Substitutions in a nanobody against a NO VEIN C-terminal domain

The target is the Protein NO VEIN C-terminal domain-containing protein from Flavobacterium rivuli.

Target sequence: MGDQKMTEDKAVLLLVNYLENRGWKIDGYCLGQTKGCDITANKNFENIKIEVKGSRAGDLSPTRKRKYFDRGQIKTHFGRAIVKILEDKYKNPACRVAIAHPFDNDIISAIGHLIPFLKKLEIEHFWIYEDGKIEHIC

Starting nanobody, numbered sequentially along the chain: QVQLQESGGGLVQAGGSLRLSCAASGSSVSKSLMTWYRQAPGKQREWVATMTISGVIKYASSVEGRFTLSRDNAKNTVYLQMNSLKPEDTAVYYCNLLRLDSEYWGQGTQVTVSS

In silico complex, binder last:
């Protein structure tokens, strides 16, 4: 039993589980990190790199602060993820790139309307539901 | 009905070793993402180690180098070998199985490390 909002670690585990169940081989992932972490995987000669975000701070430092991200933090994290992903595309144009978020109201309100623009940048998106359902937007 | 049964906990002096077991029934550990968590009194549950379906293992930095996660598919069991135990490793250790869209928890096993 946890909080109503998903940590980054939980989001990573749910997405790793989803990918493996669909035939992806996991090349890398990380948990318990204070810095950003990517899931890397391969399937059928394709590679994907996914920047995973949580709805709240991870377990390492429950905190000096309240545990949920506010609207401004969500937007800032999203902007940083886009910059990082574009740098990753520059370094390896053949690799698919994606951003993943928990499906929750604060994230949807803050950046949900921006998700469709990721397709124009060839950035894929995953919505991660608390029950483990994954919505993949290519 | 997936059931997880942890065992192997107990009282041990600092520097000692324990091996925890998580025996699964109703689902195969070889087709599941297996995770150990721990929770000390008054603290939030914390991630310890994960093994993916394909066997990619990751550890929390606080236990890396001391703990080893392994899997015996024939016995449908995962193990957490805990060496060089410290008082701060004292906690209830929980096994977690994630398969498809379903998550299952064991009841936990107590590990107590005395100075």
């Amino acid at each position: 039993m946890g909080d109503q909002k998903m940590t980054e670690d939980k989001a990573v585990l749910l997405l790793v589980n989803y990918l493996e169940n669909r035939g992806w081989k996991i090349d890398g992932y990380c948990l318990g990190q204070t810095k950003g972490c990517d899931i890397t995987a391969n399937k059928n000669f394709e590679n994907i790199k996914i920047e995973v975000k949580g709805s709240r701070a991870g377990d390492l430092s429950p905190t000096r602060k309240r545990k949920y991200f506010d609207r401004g933090q969500i937007k800032t994290h999203f902007g940083r993820a886009i910059v990082k992903i574009l740098e990753d595309k520059y370094k390896n144009p053949a690799c698919r790139v994606a951003i993943a978020h928990p499906f929750d109201n604060d994230i949807i309100s803050a950046i949900g309307h921006l998700i469709p623009f990721l397709k124009k940048l060839e950035i894929e998106h995953f919505w991660i539901y608390e029950d483990g359902k994954i919505e993949h937007i290519c | 009905q997936v059931q997880l049964q942890e065992s192997g906990g107990g009282l041990v002096q600092a520097g000692g070793s324990l091996r925890l077991s998580c025996a699964a029934s109703g689902s195969s550990v070889s087709k599941s993402l297996m995770t150990w968590y721990r929770q000390a009194p008054g603290k939030q549950r914390e991630w310890v180690a994960t093994m993916t379906i394909s066997g990619v293992i990751k550890y929390a930095s606080s236990v890396e180098g001391r703990f080893t996660l392994s899997r015996d598919n024939a016995k449908n069991t995962v193990y957490l070998q805990m060496n060089s135990l410290k008082p701060e490793d004292t906690a209830v250790y929980y096994c977690n199985l994630l398969r498809l869209d379903s998550e299952y928890w064991g009841q936990g096993t107590q590990v107590t490390v005395s100075s």

All structures and binding effects described here are predicted by computation, and none has been measured.

Does I53Q/L98M give the target a stronger partner than the template, the best design so far and at present the starting nanobody?

Prediction: yes, a much stronger one. In CDR3, the binder's Leu98 touches target Leu14 and Asn17, whereas Met98 also reaches Lys10 and Leu13. Its long, flexible side chain probably fits this helix face better. In CDR2, Gln53 keeps the contacts Ile53 had with target Glu20, and Ser54 gains a hydrogen bond to the backbone of target Ile26. Either substitution could contribute, and both enter the template.

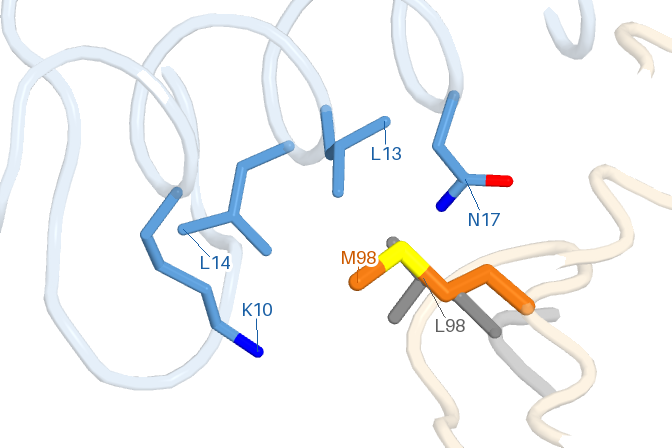
L98M beside target Lys10, Leu13, Leu14 and Asn17, with the old side chain gray, the new one orange and the target blue. Dashes in these pictures mark polar contacts in a single prediction; the discussion ignores those that don't recur across predictions.

What happens to binding in the S54I/R99N variant?

Prediction: it likely drops sharply, and no reliable complex emerges. In the template, binder Ser54 hydrogen-bonds to target Glu20 and the Ile26 backbone, while Arg99 only grazes target Asn17 and Asn21. Isoleucine adds bulk and removes a hydroxyl at a polar site, a plausible cause, though R99N may matter too. The template stays.

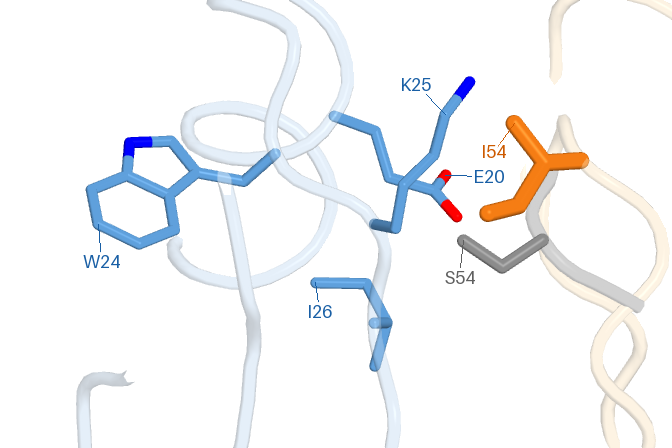
S54I with target Glu20, Trp24, Lys25 and Ile26.

Relative to the template, is T52P/L100G/D101L a tighter or a looser binder?

Prediction: tighter. Binder Asp101 hardly reaches target Asp131, whereas Leu101 rests against target Gly132 and Lys133. Trading a negative charge near another acid for a hydrophobic contact may explain the gain. Pro52 keeps threonine's contacts with target Val16 and Tyr29, and Gly100 keeps a backbone hydrogen bond to target Asn17 but leaves Asn21. In CDR2, Gln53 now bonds to target Asn21 and the Gly55 backbone to Glu20, while Ser54 loses its side-chain bonds. All three substitutions are carried forward.

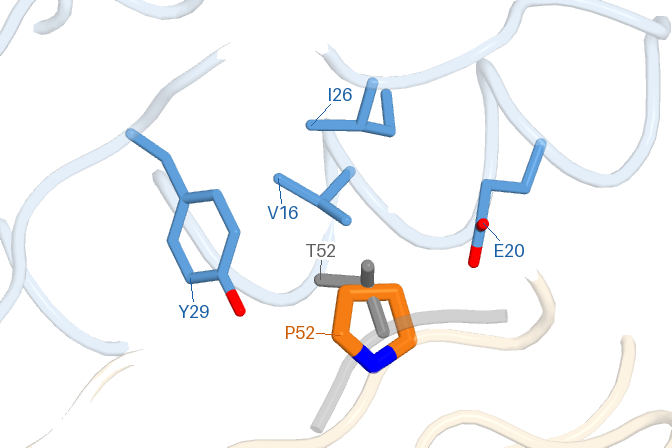
T52P with target Val16, Glu20, Ile26 and Tyr29.

Up, down or flat: how does V56R/L101Y/E103W affect binding?

Prediction: far down, with no dependable placement on the target. In the template, binder Val56 lies against target Tyr29, Leu101 meets Gly132 and Lys133, and Glu103 forms a salt bridge with Lys10. Tryptophan cannot supply that charge pair, and all three replacements are larger, so crowding is also possible. None is kept.

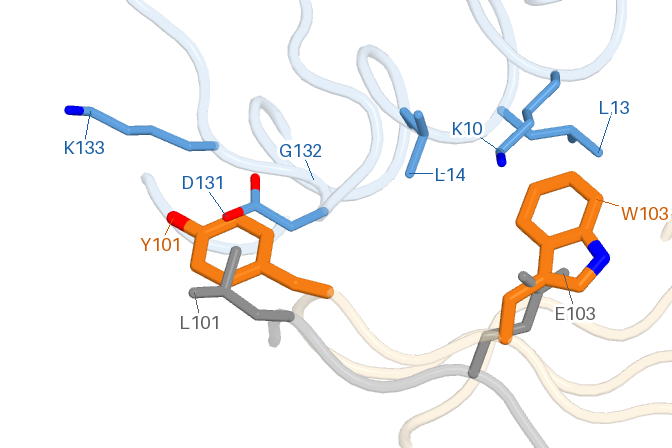
L101Y and E103W with target Lys10, Leu13, Leu14, Asp131, Gly132 and Lys133.

Would S54G/E103Y give the target a stronger partner than the template?

Prediction: no, a much weaker one, without a convincing bound structure. Binder Ser54 currently bonds to target Glu20 through its backbone, which glycine could also do, although it might loosen the loop. Tyr103 removes the charge facing target Lys10, the more obvious chemical loss. The template is unchanged.

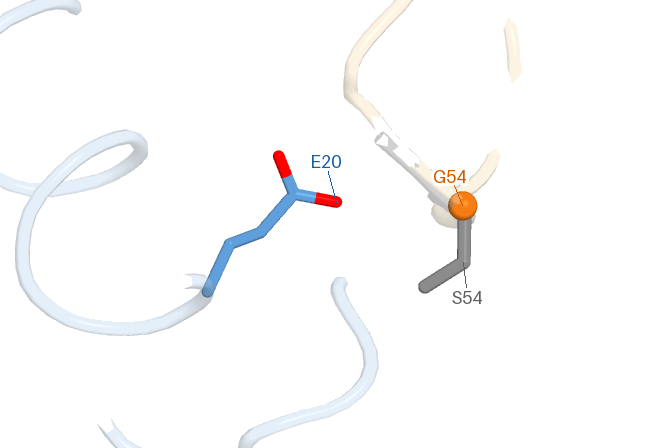
S54G beside target Glu20.

How does binding respond to L101V/E103D?

Prediction: it likely falls steeply. Both binder side chains become shorter. Val101 still touches target Gly132 but no longer Lys133, and binder Met98 loses contact with target Lys10. Asp103 preserves the salt bridge to Lys10, so that pairing alone is not enough. Reach may matter at one or both positions, and the template keeps leucine and glutamate.

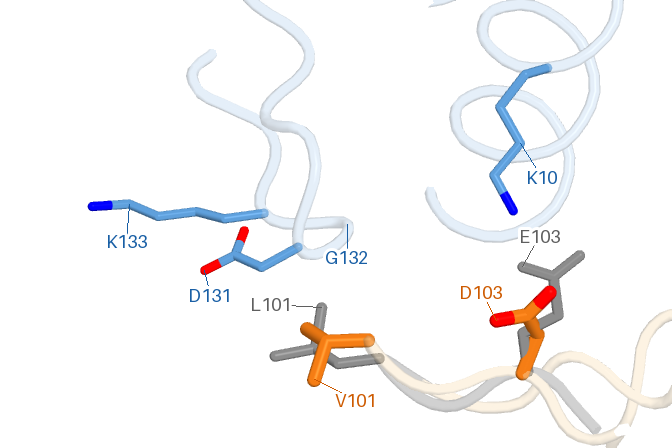
L101V and E103D with target Lys10, Asp131, Gly132 and Lys133.

Is T50V/M98W tighter or looser than the template?

Prediction: neither; affinity is about the same. In CDR2, Val50 loses threonine's hydrogen bond with target Tyr29 but adds contact with Leu31. Binder Trp98 keeps target Leu14 and reaches Gly132, giving up Lys10, Leu13 and Asn17. Elsewhere, binder Leu33 loses contacts while Trp47 and Ser54 gain hydrogen bonds. Gains and losses appear to cancel, and the template stands.

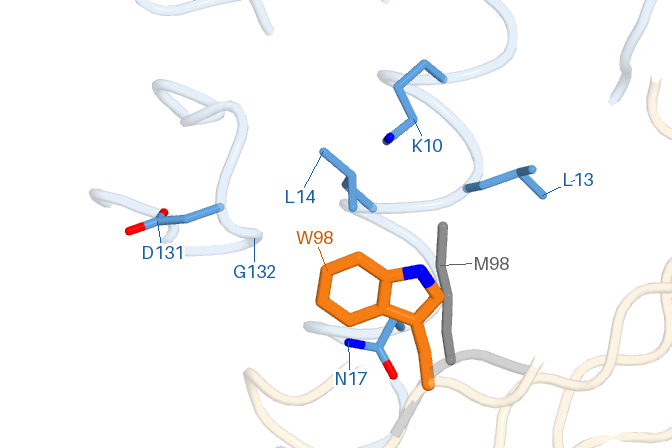
M98W with target Lys10, Leu13, Leu14, Asn17, Asp131 and Gly132.

Does L33I/I57L/E103Y move binding up, move it down or leave it flat?

Prediction: down, by a wide margin, with no trustworthy complex. In the template, Leu33 of CDR1 sits against target Leu13, Val16 and Asn17, and isoleucine's earlier branching may fit that helix poorly. Binder Ile57 makes only marginal contact with target Tyr29. E103Y again removes the partner of target Lys10, so the two subtler swaps cannot be judged separately. All are discarded.

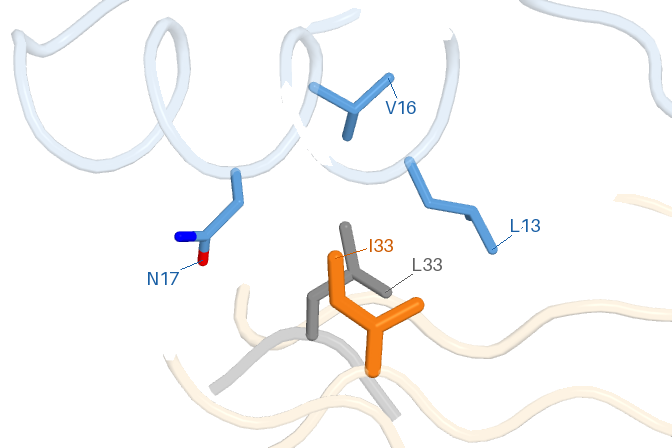
L33I with target Leu13, Val16 and Asn17.

Does the target get a stronger partner from Q53N/G100D?

Prediction: no, an equivalent one. The shorter Asn53 keeps the binder's contacts with target Glu20 but loses the hydrogen bond to Asn21, which therefore seems dispensable. Asp100 makes the same backbone bond to target Asn17 as glycine. Bonds made through the backbone can survive a change of side chain, which may explain the tolerance. The template remains.

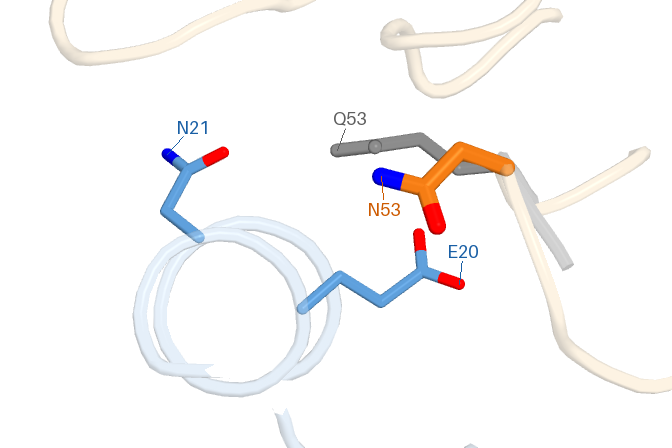
Q53N with target Glu20 and Asn21.

What becomes of binding with S54L/G55E?

Prediction: it likely declines greatly. Binder Leu54 keeps the backbone bond to target Glu20 and adds contact with Lys25, but Glu55 loses glycine's bond to Glu20 and finds no steady partner. Glycine may permit a turn that glutamate strains, and a new acid near target Glu20 could be repelled. Leucine may share the blame, and neither is adopted.

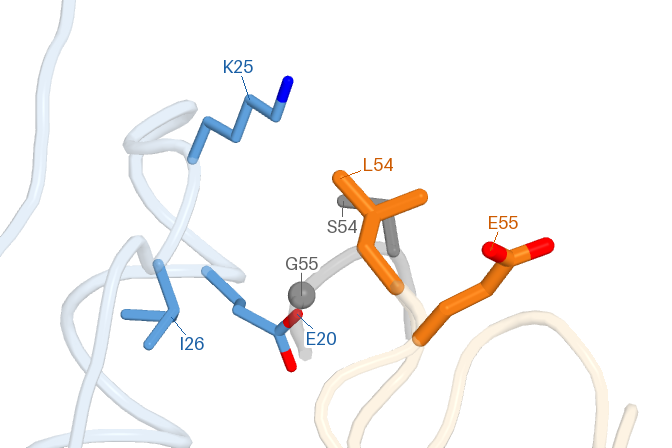
S54L and G55E with target Glu20, Lys25 and Ile26.

Compared with the template, does V56I/M98I/L101T bind more tightly or more loosely?

Prediction: much more loosely. Binder Ile56 retains its backbone bond to target Tyr29 but no longer nestles against that residue. Ile98 touches only target Asn17, abandoning Lys10, Leu13 and Leu14, and Thr101 keeps Lys133 but loses Gly132. All three branch close to the backbone and seem to cover the target less well, which a new bond from binder Lys58 to the target's Tyr29 backbone does not offset. The template holds.

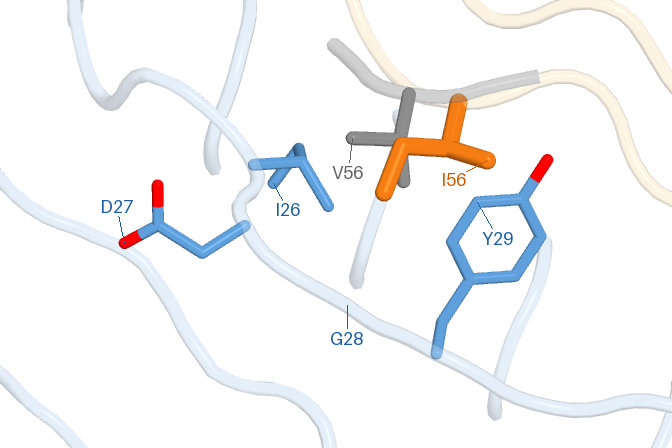
V56I with target Ile26, Asp27, Gly28 and Tyr29.

Answer with up, down or flat: what does S54N/V56I/I57P do to binding?

Prediction: steeply down, and the binder finds no settled position. These substitutions fall in the CDR2 stretch whose backbone bonds to target Glu20 and Tyr29. Proline at 57 removes a backbone amide hydrogen and could distort that stretch, but the other two positions have also changed in earlier variants that fared badly. None is retained.

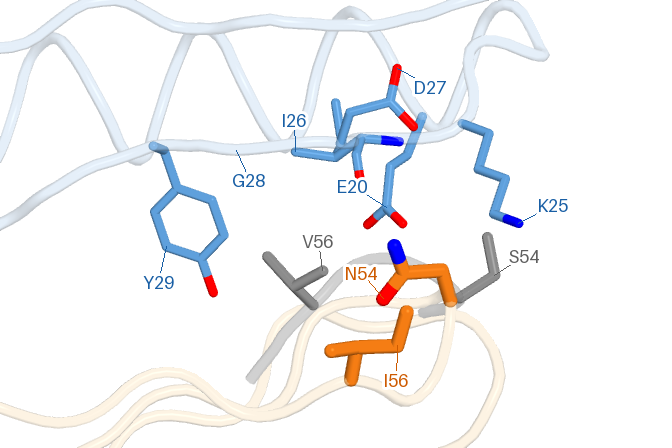
V56I and S54N, laid onto the template's pose, with target Glu20, Lys25, Ile26, Asp27, Gly28 and Tyr29.

Is Q53K/M98L a stronger partner for the target than the template?

Prediction: no, a weaker one. Binder Lys53 reproduces glutamine's contacts with target Glu20 and Asn21, without forming a salt bridge. Leu98 keeps target Leu14 and Asn17 but loses Lys10 and Leu13, reversing the gain seen in the first variant. This points toward methionine's reach, although lysine's effect is not separated. Gln53 and Met98 stay.

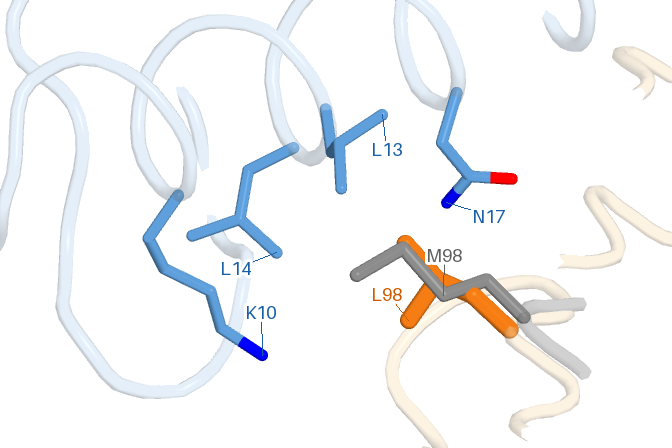
M98L with target Lys10, Leu13, Leu14 and Asn17.

What happens to binding when L33F/P52S/I57Y is introduced?

Prediction: it likely falls a long way, with no credible docked structure. Phenylalanine may crowd the space binder Leu33 fills against target Leu13, Val16 and Asn17. Serine offers target Val16 and Tyr29 less nonpolar surface than Pro52 does, and Tyr57 enlarges a binder residue at the edge of the interface. Any could be responsible, and the template is kept.

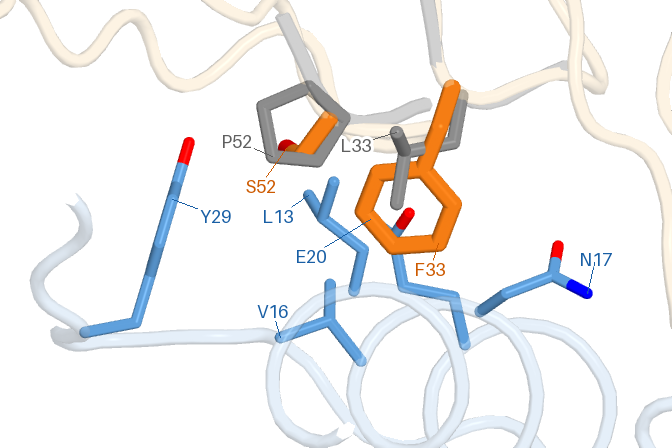
L33F and P52S, laid onto the template's pose, with target Leu13, Val16, Asn17, Glu20 and Tyr29.

Tighter or looser: how does P52D/S54R/G55Y compare with the template?

Prediction: far looser, and its placement is uncertain. Aspartate puts a charge where binder Pro52 meets target Val16 and Tyr29, close to the acidic Glu20. Arg54 and Tyr55 bring large side chains into a turn that approaches target Glu20 with its backbone. Repulsion and crowding are both plausible, and the template continues unchanged.

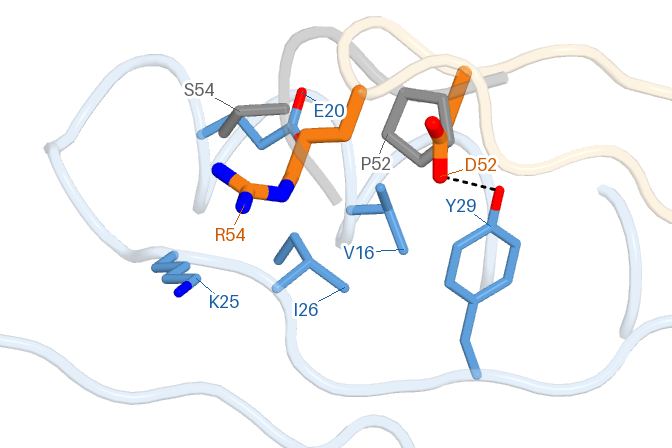
S54R and P52D with target Val16, Glu20, Lys25, Ile26 and Tyr29.

Is binding up, down or flat with P52Y/K58R/G100Y?

Prediction: sharply down, with no well-defined complex. Tyrosine may be too large for binder Pro52's place between target Val16 and Tyr29. Bulk at binder position 100, beside target Asn17, is a less clear culprit, since leucine and aspartate have both been accommodated there. K58R conserves the binder's charge next to target Tyr29. The variant is set aside.

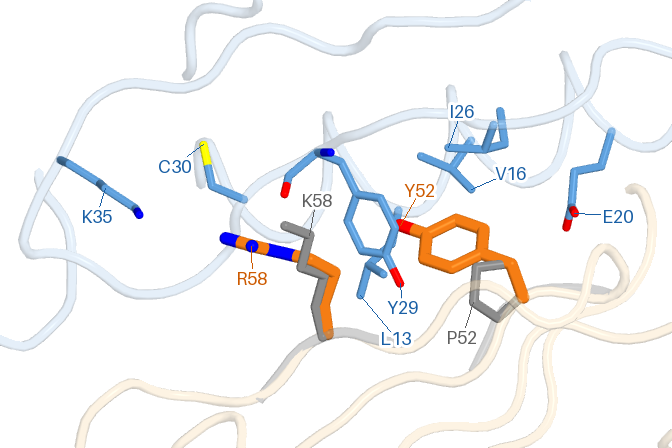
P52Y and K58R, laid onto the template's pose, with target Leu13, Val16, Glu20, Ile26, Tyr29, Cys30 and Lys35.

Does V56L/G100P offer the target a stronger partner than the template does?

Prediction: yes, a stronger one. Binder Leu56 keeps valine's contacts with target Tyr29 and extends along the strand to Asp27 and Gly28, probably thanks to its longer reach. Pro100 gives up the backbone bond to target Asn17 and leans on Asn21, while the backbone of binder Arg99 takes over at Asn17. Binder Lys58 and Ser54 gain hydrogen bonds to target Tyr29 and Glu20 respectively, although Gly55 loses its bond and Met98 leaves target Lys10. Both substitutions join the template.

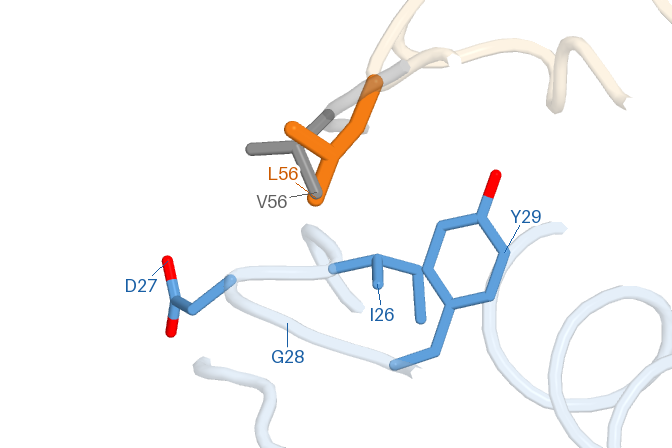
V56L with target Ile26, Asp27, Gly28 and Tyr29.

What does K58R/P100G do to binding?

Prediction: it likely stays put. Binder Arg58 matches lysine's contact and hydrogen bond with target Tyr29. Gly100 recovers its backbone bond to target Asn17 as binder Arg99 loses its own, an apparently even exchange, and Gln53 loses its bond to target Asn21. This suggests that Leu56 matters more than Pro100 in the preceding gain, though it is never tested alone. The template stays.

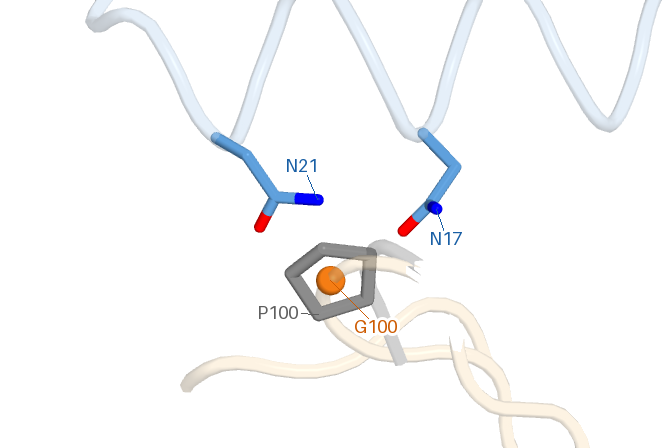
P100G with target Asn17 and Asn21.

The best design overall carries T52P/I53Q/V56L/L98M/L100P/D101L. It has a confidently modelled interface and is predicted to bind far better than the starting nanobody.

Final sequence: QVQLQESGGGLVQAGGSLRLSCAASGSSVSKSLMTWYRQAPGKQREWVATMPQSGLIKYASSVEGRFTLSRDNAKNTVYLQMNSLKPEDTAVYYCNLMRPLSEYWGQGTQVTVSS

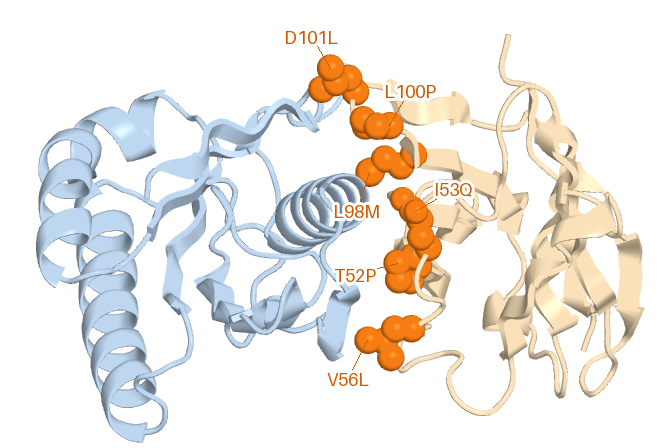
The whole final complex, with the target pale blue, the binder pale orange and side chains that differ from the start as orange spheres.

The predictions favor a binder that covers the target's helix and neighboring strands with well-fitted nonpolar side chains. Binder Leu33 and Met98 cover the helix around Leu13, Leu14 and Asn17. A compact Pro52 and a longer Leu56 flank target Tyr29, framework Trp47 meets Leu31 and Gly32, and Leu101 reaches Gly132 and Lys133. On the polar side, the favored binder has a small Ser54 and Gly55 in the turn at target Glu20, and Glu103 opposite Lys10. Binder positions 53, 58 and 100 are more forgiving, accepting glutamine or asparagine, lysine or arginine, and glycine, aspartate or proline respectively.

The predictions discourage bulk at binder positions 54 and 55, serine, aspartate or tyrosine at 52, isoleucine at 56 or 98, valine, threonine or tyrosine at 101, and replacement of Leu33, Ile57 or Glu103. Because every variant combines substitutions, these preferences are inferred from recurring patterns and remain uncertain for any single residue.